Scientist: The target is bacterial ferrous iron transport protein A. What site does the nanobody meet? Both chains are numbered sequentially, without an antibody scheme.

Target: MIFRSNRVASDAHRQHEINCTSLCCAKSGQKLCVRELCGAEMECAKLRELGVREGANITVLRHGSPILIGIDGARFGIGQGAATNVLCDIVQADSR

Starting nanobody: EVQLVESGGGLVQPGGSLRLSCAASGRTSSIGTVGWFRQAPGKGRELVASIILRFGIMYYPDSVEGRFTISRDNAKRMVYLQMNSLRAEDTAVYYCAASTSDSYRTTYDYWGQGTQVTVSS

Predicted structure:
Amino acid sequence: MIFRSNRVASDAHRQHEINCTSLCCAKSGQKLCVRELCGAEMECAKLRELGVREGANITVLRHGSPILIGIDGARFGIGQGAATNVLCDIVQADSR
Amino acid sequence: EVQLVESGGGLVQPGGSLRLSCAASGRTSSIGTVGWFRQAPGKGRELVASIILRFGIMYYPDSVEGRFTISRDNAKRMVYLQMNSLRAEDTAVYYCAASTSDSYRTTYDYWGQGTQVTVSS
């Protein structure tokens, strides 16, 4: 009788959503992977020009308004409105 | 058609803070990006911060090591540079500059007269 792991995929999916954050709520020192850009199309296009796109790795250098991030050796301040529309997965710090 | 006036420069001790201001006048609706530059004696101009006004996106080179913050006040048509943890190497004339482009990698067409910042004990 193999009753045990039927719900693992659903629970993993819910845990993955619990382990995400919008960029505006991220804390200093966190490493993030961009999951989704949810804002207006022009704002998203500008963010992608900076390298803030799905799958990008970013480091939160200073939380706040604006939030300061590092990406590919450059530093950017992202205003709170735009940062709210960037959904990220939190990357474990010990994997670095 | 765009005029920029810097203020807030002066003498400050190492480790101190200073806030520069840039007042914009004229056809300010055409301004897309504002940058702060510095020029130390015998050196070229160096960008230290910029802001793309429409999107509120700021850029900082690694050379300022997170010690500088650009900000704006839309109602007053002002852009600011907050400089913290100042060092002797930060001694320079600081310029406010503006571009009609919405890009942190732009050339700047309008320049202020500059304001002297001196970091000395």

Colleague: It meets a helix carrying target Met42, Glu43, Lys46 and Leu50, and a neighbouring strand carrying Arg75, Phe76 and Gly77. All structures and binding outcomes here are computed estimates, not measurements. Each candidate makes swaps in the parent, the best nanobody so far.

Scientist: What do p.Tyr59Leu in CDR2 and p.Asp102Tyr in CDR3 do?

Colleague: The modelled interaction gets much weaker. In the parent, Tyr59 rests against target Phe76, and Asp102 has a backbone hydrogen bond with target Lys46. This candidate has no reliable pose, so its new contacts are unknown.

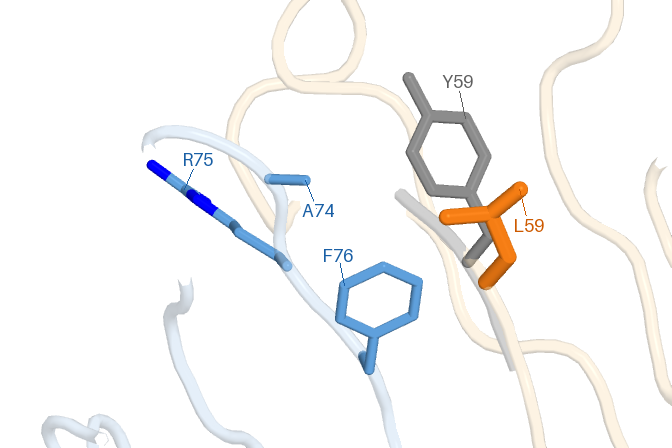
The p.Tyr59Leu swap, old side chain gray and new orange, with target Ala74, Arg75 and Phe76 in blue. In every panel, a dashed line is a polar contact in that particular model; the text goes by what most predictions agree on, which may be fewer bonds.

Scientist: And p.Phe55Glu with p.Ile57Leu, both in CDR2?

Colleague: They weaken the modelled interaction. The parent's Phe55 lies against target Met42, Glu43 and Lys46, and its Ile57 against target Leu50. A negative charge near Glu43 may be unwelcome, but the new placement is uncertain and either swap could be responsible.

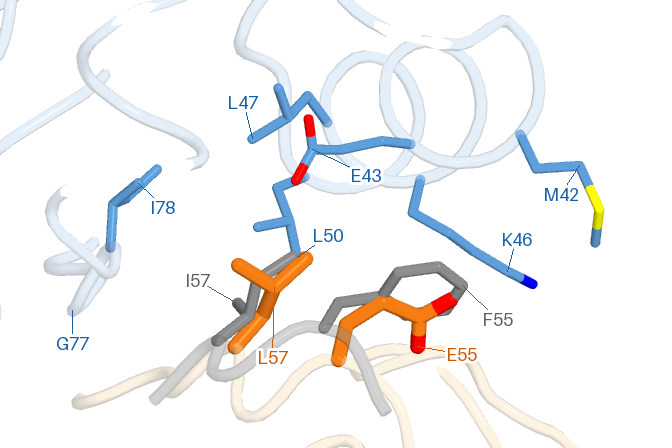
The p.Phe55Glu and p.Ile57Leu swaps near target Met42, Glu43, Lys46 and Leu50.

Scientist: What about p.Tyr59Leu with p.Asp102Ile?

Colleague: The predicted interaction is far weaker. The residues meeting target Phe76 and Lys46 change together again, and no dependable pose shows what replaces those contacts.

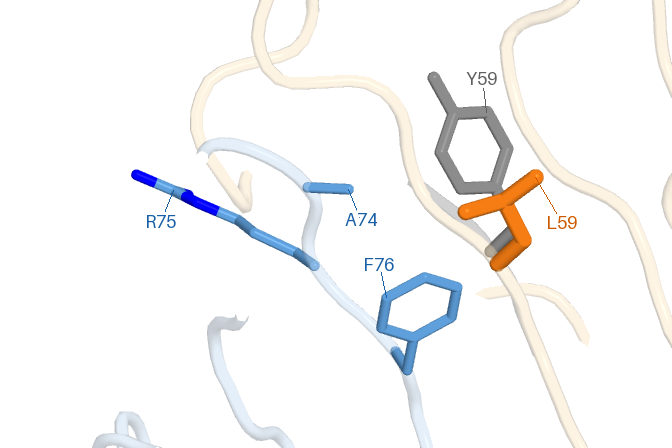
The p.Tyr59Leu swap beside target Arg75 and Phe76.

Scientist: How do p.Met58Ile in CDR2 and p.Asp102Gly fare?

Colleague: The modelled interaction weakens sharply. The parent's Met58 touches target Pro66 and Gly77, hydrogen bonding to the latter backbone to backbone. Branched isoleucine might disturb that pairing, or glycine might loosen CDR3, but the new geometry is unresolved.

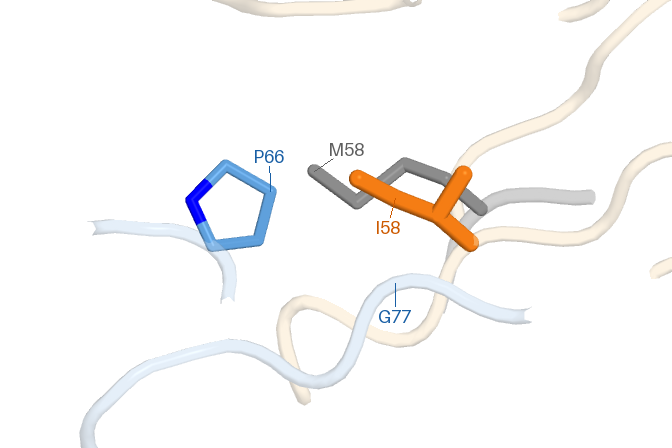
The p.Met58Ile swap with target Pro66 and Gly77.

Scientist: And p.Arg54His in CDR2 with p.Tyr104Ser in CDR3?

Colleague: That gives a weaker modelled interaction. Binder Arg54 only grazes target Met42, whereas binder Tyr104 covers target Leu50 and Phe76. Small, polar serine probably cannot cover that hydrophobic patch, though there is no trustworthy pose to check.

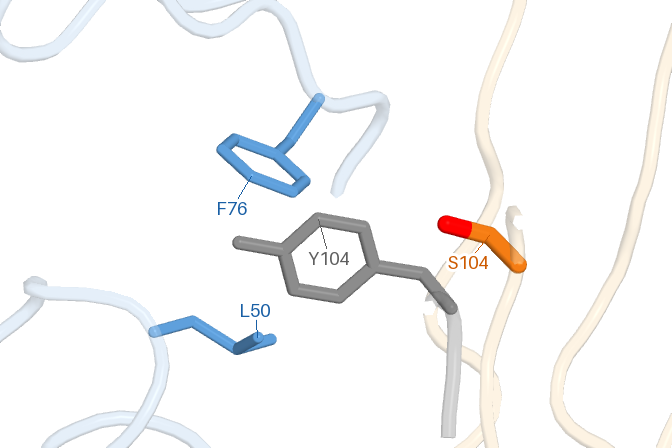
The p.Tyr104Ser swap with target Leu50 and Phe76.

Scientist: What does p.Arg54Met do alone?

Colleague: It weakens the predicted interaction. Arginine's marginal contact with target Met42 doesn't explain this, and methionine's placement is uncertain. It does caution against blaming only serine in the previous candidate.

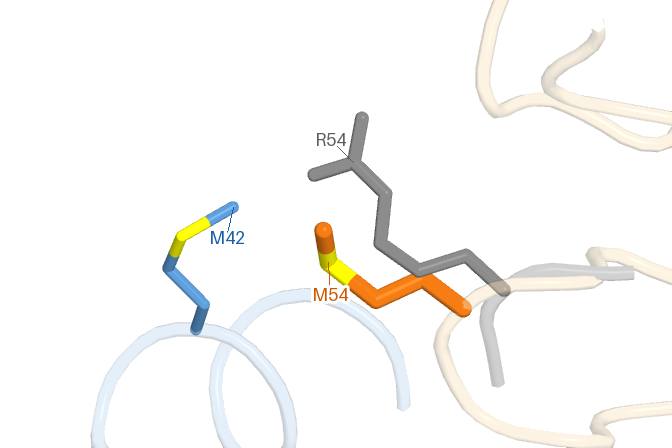
The p.Arg54Met swap beside target Met42.

Scientist: How about p.Phe55Trp with p.Met58Tyr?

Colleague: The modelled interaction becomes much weaker. Both swaps add bulk, where the parent meets the target helix and target Pro66 respectively. Crowding is plausible, but no clear binding arrangement emerges.

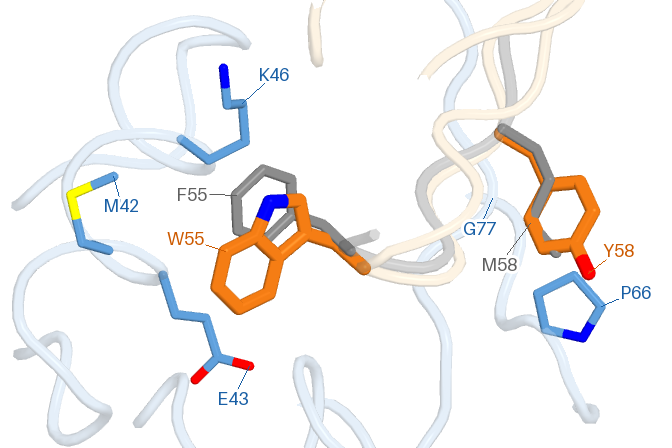
The p.Phe55Trp and p.Met58Tyr swaps with target Met42, Glu43, Lys46, Pro66 and Gly77.

Scientist: And p.Tyr59Leu by itself?

Colleague: That alone makes the modelled interaction far weaker, so it could account for both earlier losses involving it. Leucine's contacts can't be assigned, but hydrophobicity seems insufficient here: target Phe76 may prefer tyrosine's flat ring. The starting nanobody is still the parent.

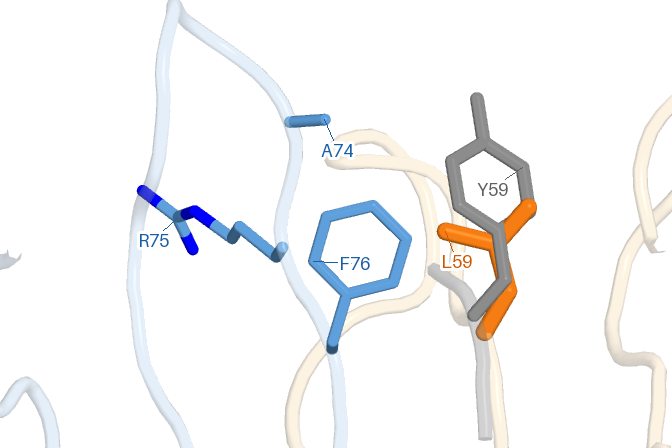
The p.Tyr59Leu swap near target Ala74, Arg75 and Phe76.

Scientist: What happens with p.Met58Gly and p.Asp102Glu?

Colleague: The modelled interaction gets much stronger, and this becomes the parent. Gly58 gives up methionine's packing but keeps the backbone bond to target Gly77. Glu102 retains the negative charge and the backbone bond with target Lys46. In the binder framework, Tyr60 now reaches target Phe76, and Thr69 reaches target Pro66. Removing a side chain may let the framework settle closer, though this candidate doesn't separate the swaps.

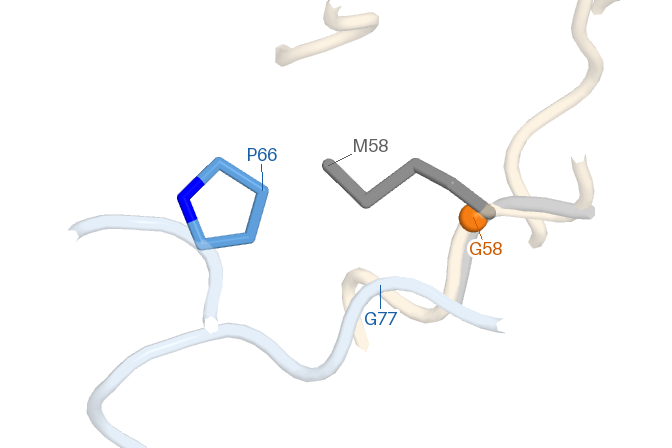
The p.Met58Gly swap with target Pro66 and Gly77.

Scientist: From there, what about p.Phe55Leu with p.Gly58Asn?

Colleague: A far weaker interaction is predicted. Leucine removes the ring lying on the target helix, and asparagine puts a side chain back beside target Gly77. Either could hurt, and the pose is too uncertain to say which.

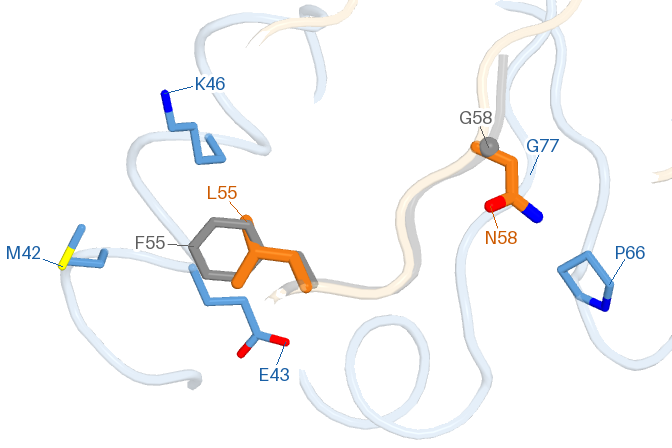
The p.Phe55Leu and p.Gly58Asn swaps with target Met42, Glu43, Lys46, Pro66 and Gly77.

Scientist: And p.Phe55Trp with p.Gly58Met?

Colleague: Together they greatly weaken the modelled interaction. Trp55 keeps phenylalanine's helix contacts, and Met58 regains its packing against target Pro66 and Gly77, but binder Tyr60 loses target Phe76. That fits the idea of methionine holding the framework away.

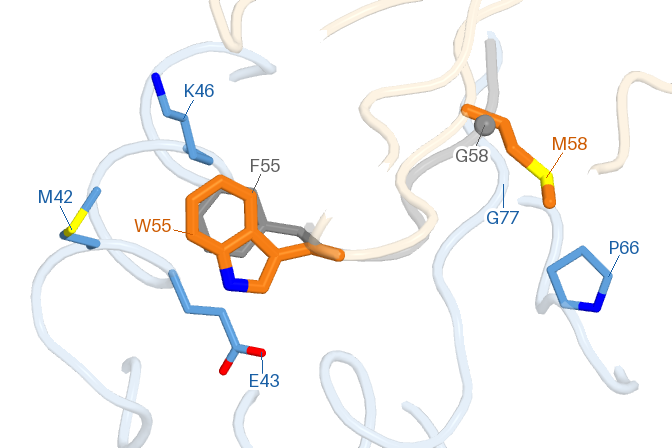
The p.Phe55Trp and p.Gly58Met swaps near target Met42, Glu43, Lys46, Pro66 and Gly77.

Scientist: What does p.Ile52Val in CDR2 do?

Colleague: The modelled interaction gets weaker. Isoleucine just brushes target Lys46, while valine, one carbon smaller, makes no consistent target contact. Even that light touch may be useful.

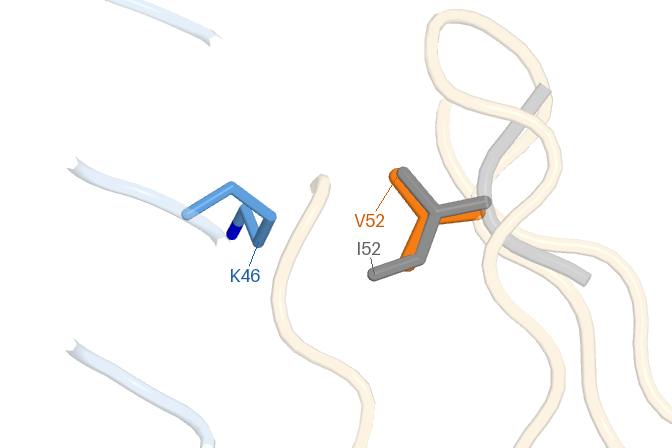
The p.Ile52Val swap beside target Lys46.

Scientist: And p.Phe55Trp alone?

Colleague: The predicted interaction is weaker. Tryptophan still meets target Glu43 and Lys46 but loses Met42, so the larger ring seems to fit less well. The drop is bigger when p.Gly58Met accompanies it, which supports a contribution from binder Gly58 itself.

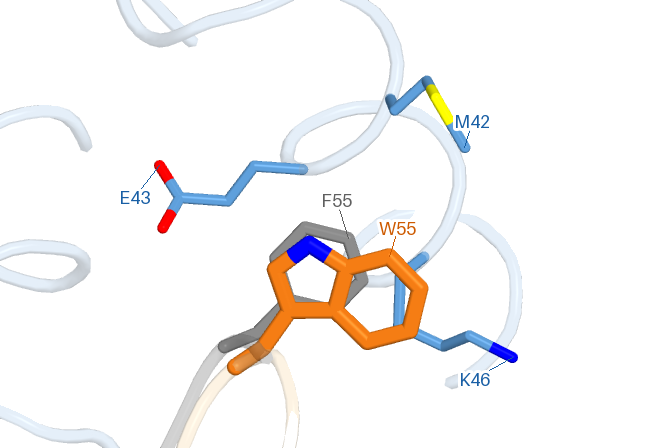
The p.Phe55Trp swap with target Met42, Glu43 and Lys46.

Scientist: How does p.Ile57Phe fare?

Colleague: It strengthens the modelled interaction and is carried into the new parent. Ile57 touches target Leu50 and Ile78 in the outgoing parent. Phenylalanine keeps both and adds target Lys46, Leu47 and Ala82. Its broad ring appears to fill a hydrophobic hollow between helices and strand that isoleucine only partly occupies.

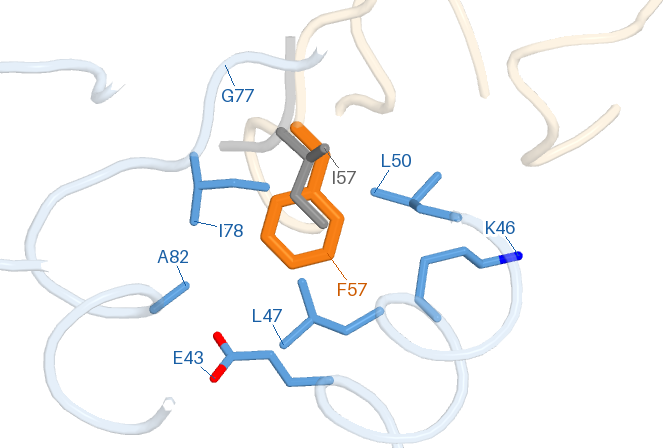
The p.Ile57Phe swap among target Lys46, Leu47, Leu50, Ile78 and Ala82.

Scientist: What about p.Phe57Met?

Colleague: With methionine, the modelled interaction weakens. It holds on to target Lys46, Leu47 and Leu50 but loses Ile78 and Ala82. A slim, flexible chain probably spans the hollow less well than a rigid ring.

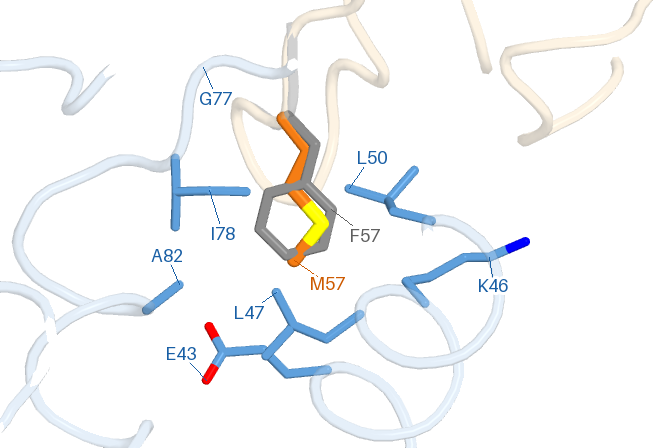
The p.Phe57Met swap among target Lys46, Leu47, Leu50, Ile78 and Ala82.

Scientist: And p.Ile52Trp with p.Glu102Gln?

Colleague: The modelled interaction is much weaker. Trp52 keeps isoleucine's contact with target Lys46 and adds target Leu50 and Phe76, but binder Tyr104 loses its contact with Leu50. Gln102 preserves the backbone bond while removing a negative charge near that lysine. Displacing the tyrosine, losing the charge, or both could explain the result.

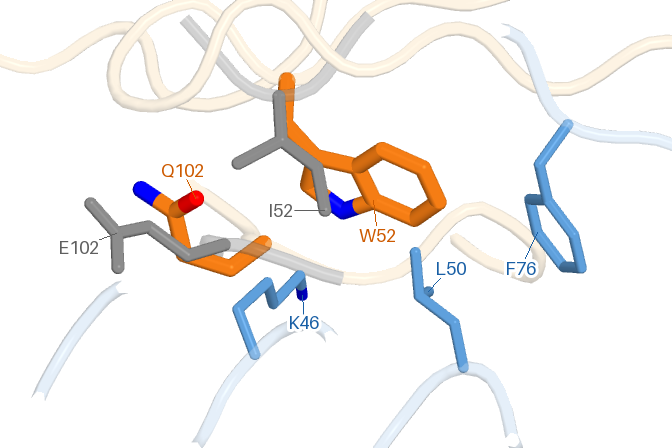
The p.Ile52Trp and p.Glu102Gln swaps with target Lys46, Leu50 and Phe76.

Scientist: Which design is best overall?

Colleague: The one carrying p.Ile57Phe, p.Met58Gly and p.Asp102Glu. Its modelled interaction is much stronger than the starting nanobody's, and its interface is confidently predicted.

Final nanobody: EVQLVESGGGLVQPGGSLRLSCAASGRTSSIGTVGWFRQAPGKGRELVASIILRFGFGYYPDSVEGRFTISRDNAKRMVYLQMNSLRAEDTAVYYCAASTSESYRTTYDYWGQGTQVTVSS

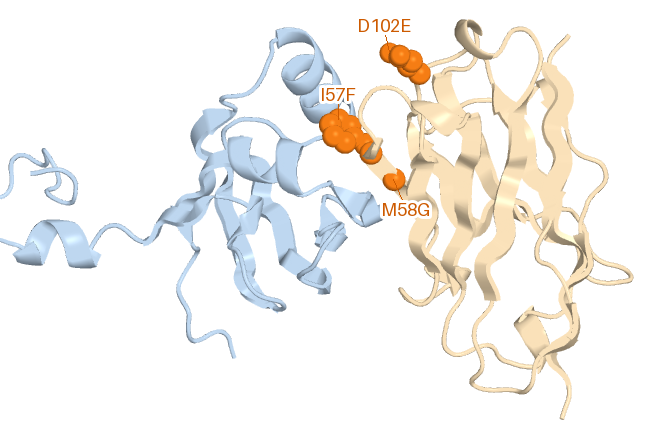
The whole final complex, target pale blue and binder pale orange, with side chains changed from the start as orange spheres.

Scientist: So what does this target want from a binder?

Colleague: The predictions favor aromatic side chains sized to its hydrophobic surface. Binder Phe55 lies along the helix, Phe57 reaches from target Leu47 across to Ile78 and Ala82, and binder Tyr59 and Tyr104 both meet target Phe76.

They also favor backbone pairing along the strand, binder Gly58 with target Gly77 and binder Tyr60 with target Arg75, apparently helped by having no side chain at 58. The framework adds a salt bridge from Asp62 to target Arg75, a backbone bond from Gly66 to target Arg62, and Thr69 against target Pro66, though no swap tests these. Near target Lys46, the favored design has Ile52 and an acidic residue at 102, although glutamate's own benefit is never isolated.

On the binder, the predictions argue against leucine at 59, tryptophan at 55, valine at 52, methionine at 54 or 57, and restoring bulk at 58. Extra contacts seem to help when they fill available space without costing another binder residue its own.